The site on the copper chaperone PCu(A)C, from Alphaproteobacteria, posed a problem of mixed chemistry. Its strands and loops set methionines and aromatic rings among lysines and arginines, so a nanobody had to cover nonpolar surface while accommodating charge. All structures were modeled, and every binding effect is a prediction drawn from them.

Target sequence: MFTFTINEMEKVMYIIRNIFILLFFCSSLYAHDYENDSVFIDHPWMKIFENRGAGYFSLKNKSNQDIKIIAAKSNSIKSIEIHNIILENDVMKMRAVKDGITIPSGNTLEFKPKSYHLMFFGIEGMYHKDNMIDVQLIFENNMVIDVKFKVDDVKSSKHDHNH

Starting nanobody: QVQLQESGGGLVQAGGSLRLSCAASGRTSSISAMGWFRKAPGKEREFVAAIDEVQDFTYYADSVKGRFAFSRDNAKNTVYLQMNSLKPEDTAVYYCVANVYDLRDDGKTKESTYWGQGTQVTVSS

This is the structural model for those sequences.
């Protein structure tokens, strides 16, 4: 009697374990992150307006040294710049970050709306929501990380009334 | 080259409302941001509100949050500033502004800023 009950419990435990493992794998398949020994890059995504765009992601420095993101490149985009929006004394400044951004050891830098972001100039080709664009993130120590930016929104003025 | 035409300024009593309009023409597909600045006598020009076209975000100065609403016509090239609960300290010349980014031959960008002529807003007590 106990042998039968124990055998059923073992089967249930195996089923629960396998379901949990499957859910864990499914969760990993839906994750949009990139990782190596030095960095963790979470959820690269972008918006497109005409042939321009803005890119966002989370960048964690996992290393025990400071790192510096200095540039980004893409075969699908003519020019990429690191930009920030700064409000000083009620004056909004949109400016390129010329010398890159240092991320101290263990810190996370957020590229997010209204803050640091990538500006994409001269996006080549036609893209739709959920398409992916390959971008290389470039660091001062010669580290280069290939990521895919997921297109979240595409807008255009469709009609330029100034022919 | 972008031209900006403002309208909608005028005289209004405190607590009243005005709606400013700014129509853009010329190379409007190159506009990356549009917005409003204001200049009151004896003060420096100050930011009021703007939209970043690429990021699709609207920004407000703290002094106008909750009172002013920035909007854009879906036909594009025109932005609006709905100004409610106006105060005498909102009295200023309001300027429409547009930022344009051009991709140069060397792969770098050139930023240009275009200003409208301004429209007077006067709020009386």
């Amino acid at each position: 009697m106990f042998t039968f009950t124990i055998n059923e419990m073992e089967k249930v435990m195996y089923i629960i374990r396998n379901i949990f493992i499957l859910l864990f794998f499914c969760s990993s398949l839906y994750a949009h992150d990139y990782e190596n020994d030095s960095v963790f890059i979470d959820h690269p995504w972008m918006k497109i307006f005409e042939n321009r765009g803005a890119g966002y992601f989370s960048l964690k420095n996992k290393s025990n040294q400071d790192i510096k993101i200095i540039a980004a490149k893409s075969n699908s985009i003519k020019s990429i710049e690191i930009h920030n929006i700064i409000l000083e004394n009620d004056v909004m400044k949109m400016r390129a970050v010329k010398d890159g951004i240092t991320i101290p050891s263990g810190n996370t830098l957020e590229f997010k709306p209204k803050s640091y972001h990538l500006m994409f100039f001269g996006i080549e080709g036609m893209y739709h929501k959920d398409n992916m664009i390959d971008v290389q993130l470039i660091f001062e120590n010669n580290m280069v990380i290939d990521v895919k930016f997921k297109v979240d929104d595409v807008k255009s003025s469709k009609h330029d009334h100034n022919h | 080259q972008v031209q900006l035409q403002e309208s909608g300024g005028g005289l209004v009593q405190a607590g009243g409302s005005l709606r400013l309009s700014c129509a853009a023409s010329g190379r409007t597909s190159s506009i990356s941001a549009m917005g409003w600045f204001r200049k009151a006598p004896g003060k420096e020009r100050e930011f009021v509100a703007a939209i970043d076209e690429v990021q699709d975000f609207t920004y407000y100065a703290d002094s106008v949050k909750g009172r002013f609403a920035f909007s854009r016509d879906n036909a594009k090239n025109t932005v609006y500033l709905q100004m409610n609960s106006l105060k005498p300290e909102d009295t200023a010349v309001y300027y429409c502004v547009a930022n344009v980014y051009d991709l140069r031959d060397d792969g770098k960008t050139k930023e240009s800023t275009y200003w409208g002529q301004g429209t007077q807003v006067t709020v009386s007590s």

Residues are numbered sequentially along each chain, without an antibody scheme. All substitutions were in the binder, and each trial was built on and compared with the reference, the best design up to that point.

## Trial 1: Positions 32 and 103

Ser32→Ala/Leu103→Gln altered a CDR1 serine hydrogen-bonded to target Arg52 and a CDR3 leucine resting against target Lys78. Prediction placed the variant far below the reference. No reliable pose emerged, so the contacts offered no explanation.

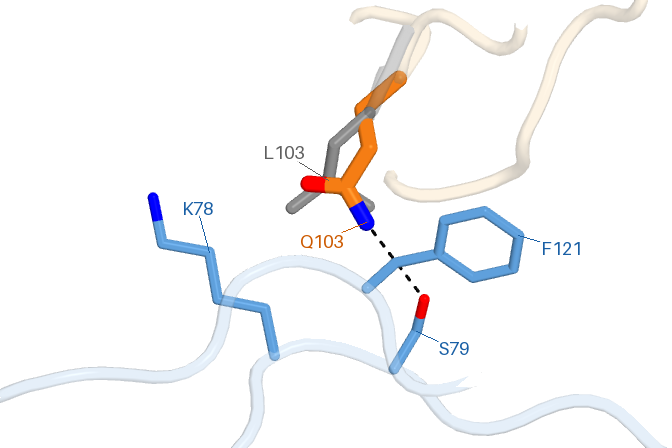
Leu103→Gln near target Lys78, Ser79 and Phe121, with the old side chain gray, the new one orange and target residues blue. The close-ups each come from a single predicted structure, whose polar contacts are dashed; the text goes by what most predictions agree on, which may be fewer bonds.

## Trial 2: Positions 29, 58 and 103

In Ser29→Pro/Thr58→Ser/Leu103→Met, the original residues respectively bonded through the backbone to target Arg52, grazed Lys114 and packed on Lys78. The computed verdict was detrimental. The first two contacts persisted, and Met103 additionally reached target Ser79 and Phe121, leaving the decline unexplained.

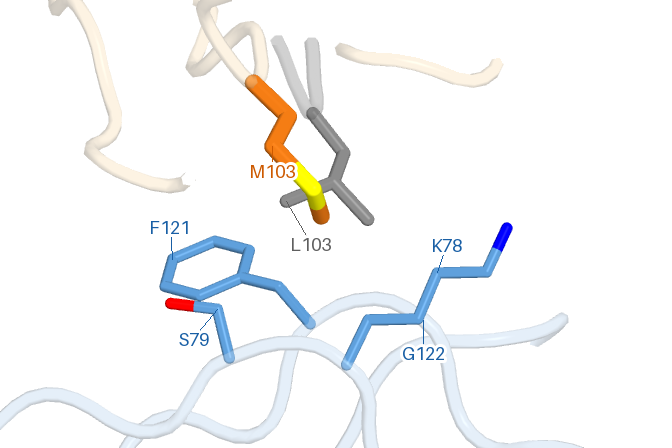
Leu103→Met beside target Lys78, Ser79 and Phe121.

## Trial 3: Positions 29 and 55

Ser29→Phe/Gln55→Leu again changed the serine bonded to target Arg52, along with a CDR2 glutamine that hydrogen-bonded to target Tyr56 and His117 and packed on them and Ala54. This was likely a setback. Both positions kept their backbone bonds, but Leu55 packed against target Tyr56, Ile85 and His117 without side-chain hydrogen bonds. Contacts elsewhere with target Met92, Arg52 and Pro113 disappeared, suggesting a poorer fit.

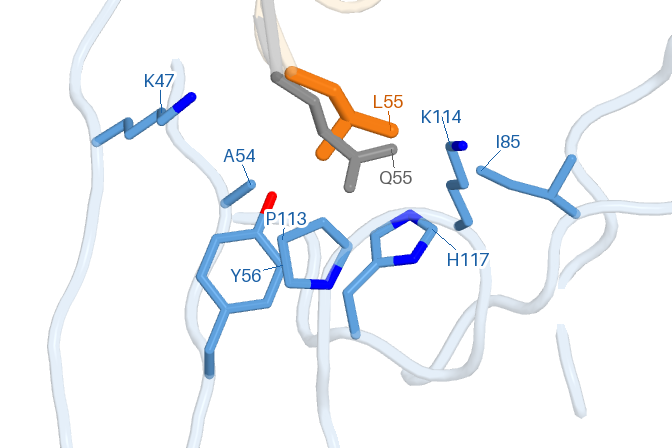
Gln55→Leu among target Tyr56, Ile85 and His117.

## Trial 4: Positions 53 and 57

Glu53→Ile/Phe57→Ala replaced CDR2 residues lying against target Phe49 and against Pro113 and Lys114, respectively. Modeling placed the pair above the reference, and both were carried forward. Ile53 still met target Phe49, while Ala57 retained only Lys114, to which binder Thr58 gained a backbone hydrogen bond. A nonpolar neighbor may have suited Phe49, or removing the binder's ring may have let the loop settle.

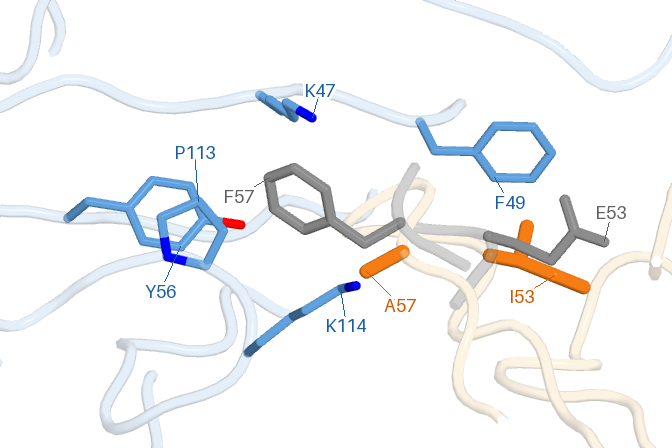
Glu53→Ile and Phe57→Ala near target Phe49, Pro113 and Lys114.

## Trial 5: Positions 56, 101 and 103

Asp56→Ser/Tyr101→Glu/Leu103→Gln involved a salt bridge to target Lys155, a ring packed on His83 and Phe121, and the leucine at Lys78. The predicted effect was severely detrimental. The pose shifted, the salt bridge became a hydrogen bond, and Glu101 and Gln103 only brushed the target. Polar side chains probably covered the Phe121 patch poorly, although the lost charge pair may also have mattered.

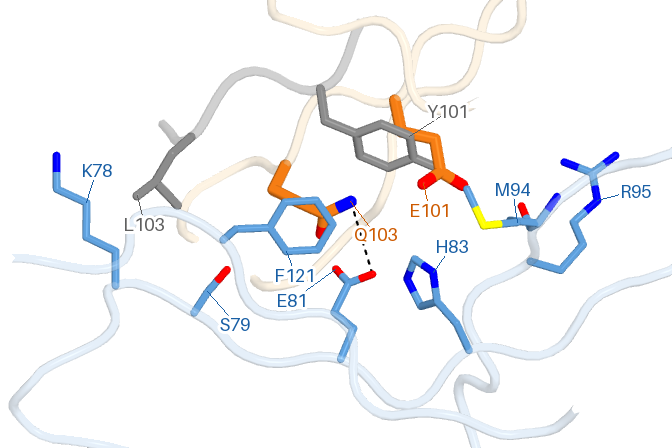
Tyr101→Glu and Leu103→Gln near target Lys78, His83 and Phe121.

## Trial 6: Positions 52, 53 and 55

Before Asp52→Asn/Ile53→Trp/Gln55→Glu, these positions respectively skimmed target Ile85 and Met94, packed on Phe49, and hydrogen-bonded to Tyr56 and His117. The combination was likely a major setback. Asn52 packed on target Met94, which binder Ala33 lost; Trp53 stayed on Phe49, and Glu55 lost the His117 bond. A partly buried charge or the bulky indole could have been responsible.

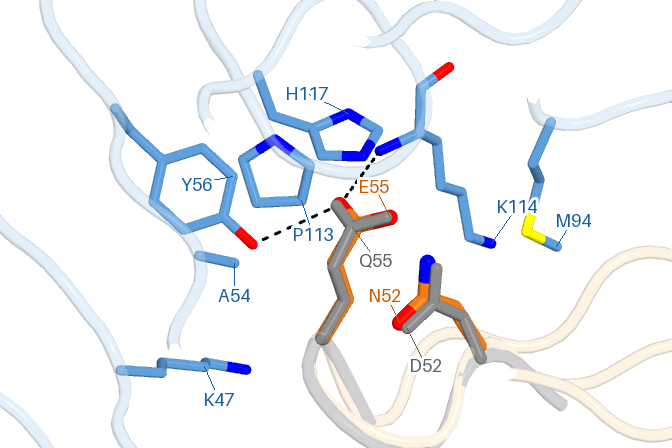
Asp52→Asn and Gln55→Glu with target Tyr56, Met94 and His117.

## Trial 7: Positions 31, 103 and 109

Ile31→Val/Leu103→Pro/Thr109→Ile changed a backbone partner of target Arg52, the leucine at Lys78, and a threonine that hydrogen-bonded to Glu81 and packed on it and Phe121. Prediction put the variant below the reference. Val31 made no lasting contact, Pro103 traded target Lys78 for Phe121, and Ile109 kept only the packing. Leaving the Glu81 carboxylate without its hydroxyl partner was one plausible cost.

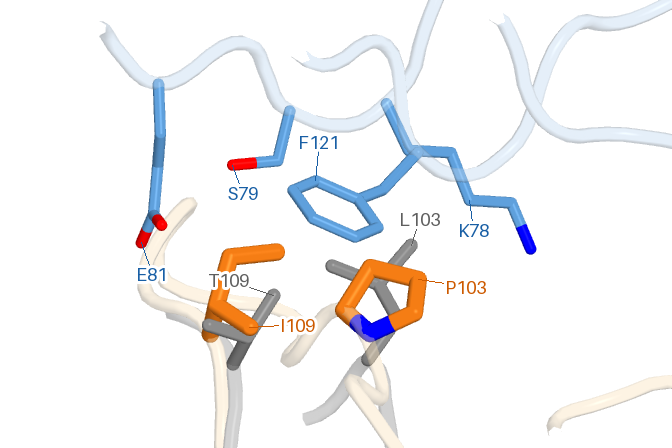
Leu103→Pro and Thr109→Ile near target Lys78, Glu81 and Phe121.

## Trial 8: Positions 32, 33 and 54

Ser32→Ala/Ala33→Met/Val54→Ile replaced a serine now only grazing target Arg52, an alanine on Met94, and a valine against Arg52, Gly53, Ala54 and Met119. The computed verdict was beneficial, and all three entered the reference. Met33 stayed on target Met94, Ile54 kept its partners except Ala54, and binder Thr109 gained a backbone bond to Glu81. The larger nonpolar side chains may have filled the interface better. Ser32→Ala was evidently tolerable here, despite trial 1.

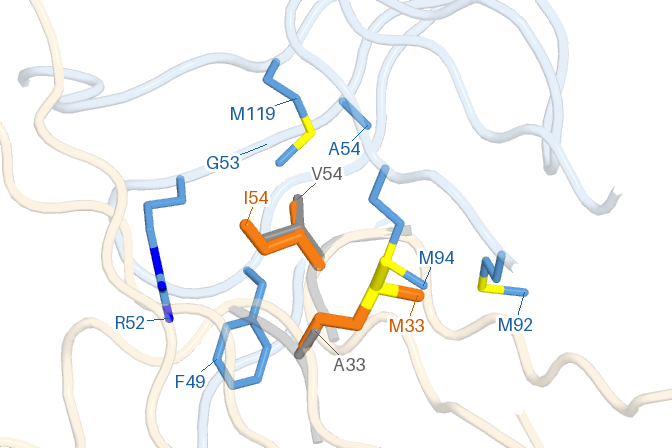
Ala33→Met and Val54→Ile among target Arg52, Met94 and Met119.

## Trial 9: Positions 33 and 55

Met33→Ala/Gln55→Leu shortened the side chain on target Met94 and replaced the amide bonded to Tyr56 and His117. This was likely a large setback. Modeling found no dependable pose, so the cause remained unclear, though leucine at 55 had now accompanied two declines.

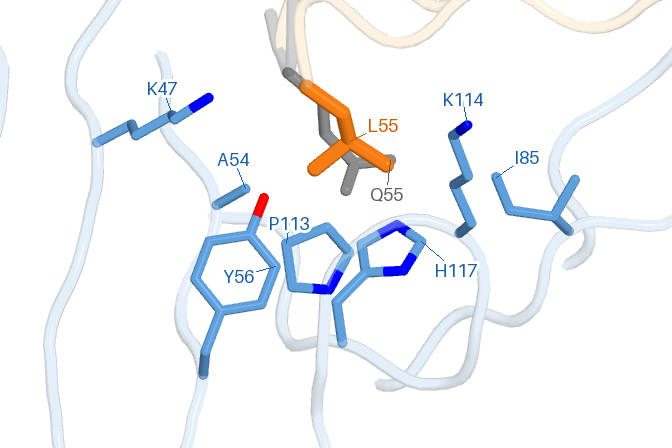
Gln55→Leu near target Lys47, Tyr56 and His117.

## Trial 10: Positions 31 and 58

Ile31→Leu/Thr58→Ile concerned residues whose backbones bonded to target Arg52 and Lys114, respectively. Modeling placed the variant level with the reference, which was retained. Both bonds survived, consistent with contacts that did not directly involve these side chains.

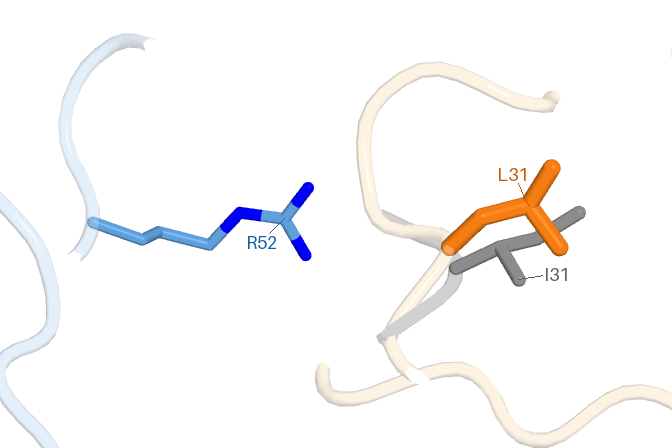
Ile31→Leu beside target Arg52.

## Trial 11: Positions 30 and 99

Ser30→Gly/Asn99→Val altered another backbone partner of target Arg52 and an asparagine at the fringe of Met94. The predicted effect was inconsequential, and neither was adopted. Gly30 kept the bond, while Val99 made no steady contact; apparently neither original side chain had contributed much.

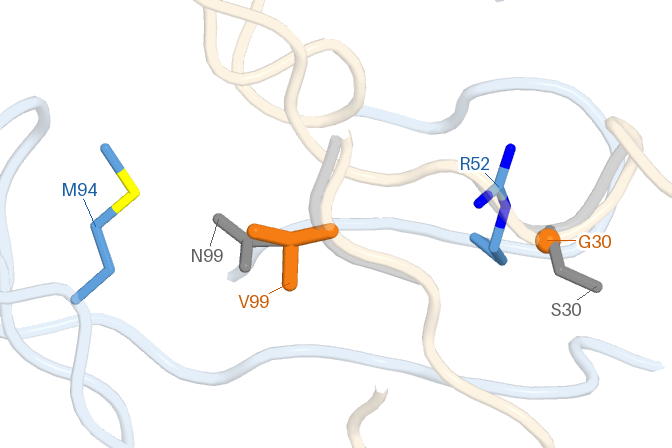
Ser30→Gly and Asn99→Val with target Arg52 and Met94.

## Trial 12: Positions 30 and 31

Ser30→Gly/Ile31→Leu combined substitutions at adjacent backbone partners of target Arg52. The result was likely neutral, leaving the reference unchanged. Both bonds remained, again suggesting tolerance in this stretch, although binder Thr109 lost its backbone bond to target Glu81.

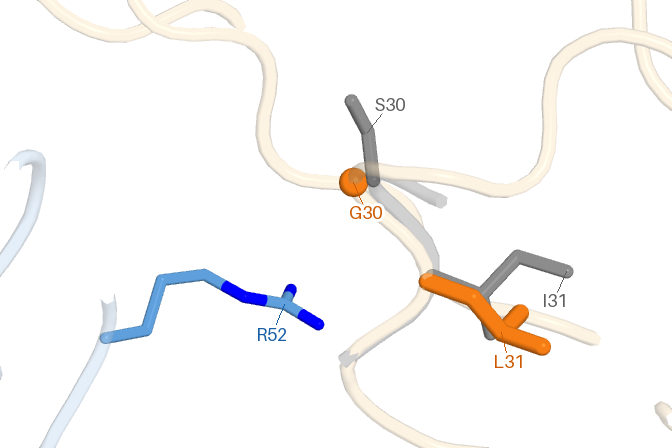
Ser30→Gly and Ile31→Leu beside target Arg52.

## Trial 13: Positions 31 and 103

Ile31→Asn/Leu103→Phe revisited the residues at target Arg52 and Lys78. Prediction placed the pair below the reference. Asn31 kept the backbone bond and Phe103 added target Ser79 and Phe121, but framework Phe47 lost its main-chain bond to target Asp90. As in trial 2, broader contact at 103 accompanied a decline, perhaps because leucine's shape fitted better.

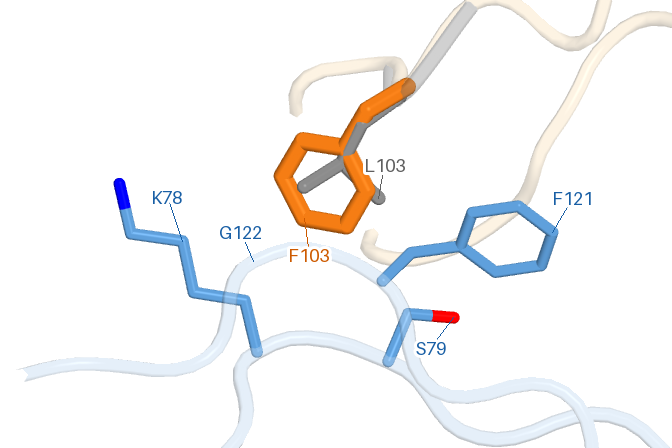
Leu103→Phe against target Lys78, Ser79 and Phe121.

## Trial 14: Positions 30 and 59

Ser30→Leu/Tyr59→Ser changed a backbone partner of target Arg52 and a CDR2 ring spanning Ile85, Met92 and Lys114. The computed verdict was detrimental. Leu30 preserved its bond, whereas Ser59 only skimmed target Met92 and Lys114, and binder Phe47 lost its bond to Asp90. Uncovering this largely nonpolar patch was the likelier cause.

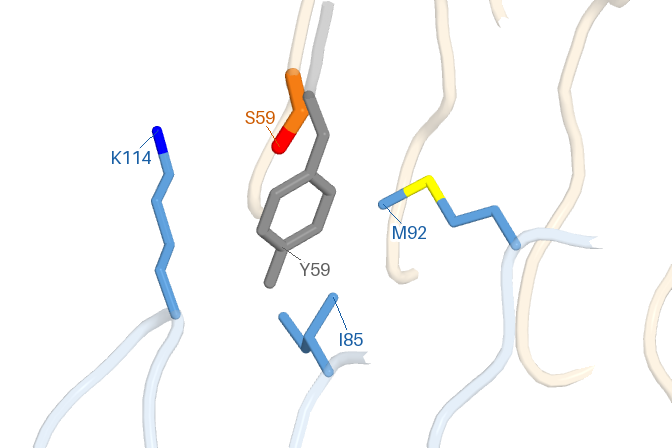
Tyr59→Ser near target Ile85, Met92 and Lys114.

## Trial 15: Positions 53 and 55

Ile53→Val/Gln55→Met replaced the isoleucine on target Phe49 and the glutamine hydrogen-bonded to Lys47, Tyr56 and His117. This was likely a large improvement, and it became the reference. Val53 only grazed target Phe49 and Arg52, while Met55 gave up the hydrogen bonds and packed on Trp45, Lys47, Tyr56 and Pro113. Elsewhere, binder Ala32, Met33 and Phe37 gained packing on target Met94, Lys93 and Val91, and binder Glu46 moved away from the like-charged Asp90. Flexible, unbranched methionine may have reached an aromatic recess that leucine could not, although the smaller Val53 may have shared in the gain.

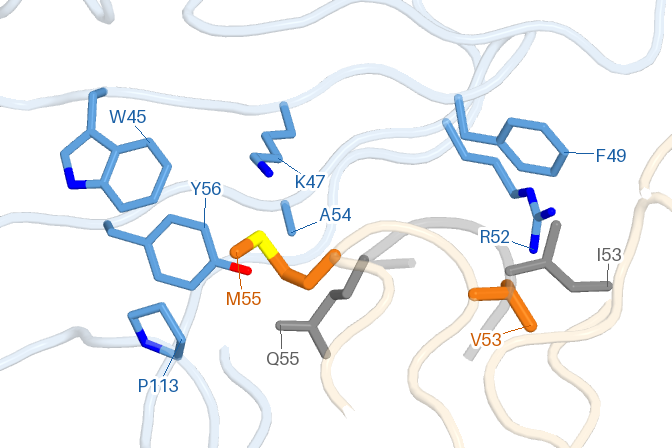
Ile53→Val and Gln55→Met among target Trp45, Phe49, Tyr56 and Pro113.

## What the predictions favored

The best design came from trial 15 and was predicted to bind far better than the start, with a confidently modeled interface. It carried Ser32→Ala/Ala33→Met/Glu53→Val/Val54→Ile/Gln55→Met/Phe57→Ala.

Final nanobody: QVQLQESGGGLVQAGGSLRLSCAASGRTSSIAMMGWFRKAPGKEREFVAAIDVIMDATYYADSVKGRFAFSRDNAKNTVYLQMNSLKPEDTAVYYCVANVYDLRDDGKTKESTYWGQGTQVTVSS

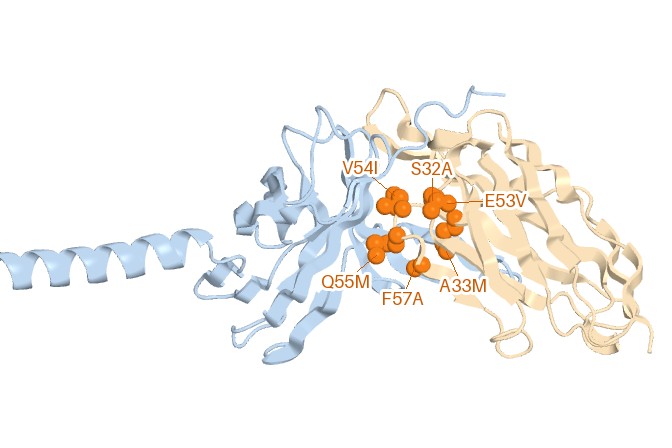
The final complex, with the target pale blue, the binder pale orange and side chains differing from the start as orange spheres.

Because no substitution was tested alone, individual preferences remained inferences. The predictions favored nonpolar coverage: methionine at 55 against target Trp45 and Tyr56, methionine at 33 against Met92 and Met94, and isoleucine at 54 against Met119, with modest side chains at 53 and 57. They also favored keeping the binder's Tyr59 over target Ile85 and Met92, Tyr101 over His83 and Phe121, and Leu103 against Lys78.

The favored polar anchors were binder Asp56, paired with target Lys155, and Thr109, bonded to Glu81. Binder positions 30, 31 and 58 worked mainly through the backbone and tolerated some variation. The predictions argued against leucine or glutamate at 55, tryptophan at 53, small or charged replacements for the two tyrosines, and every tested alternative to Leu103, particularly glutamine.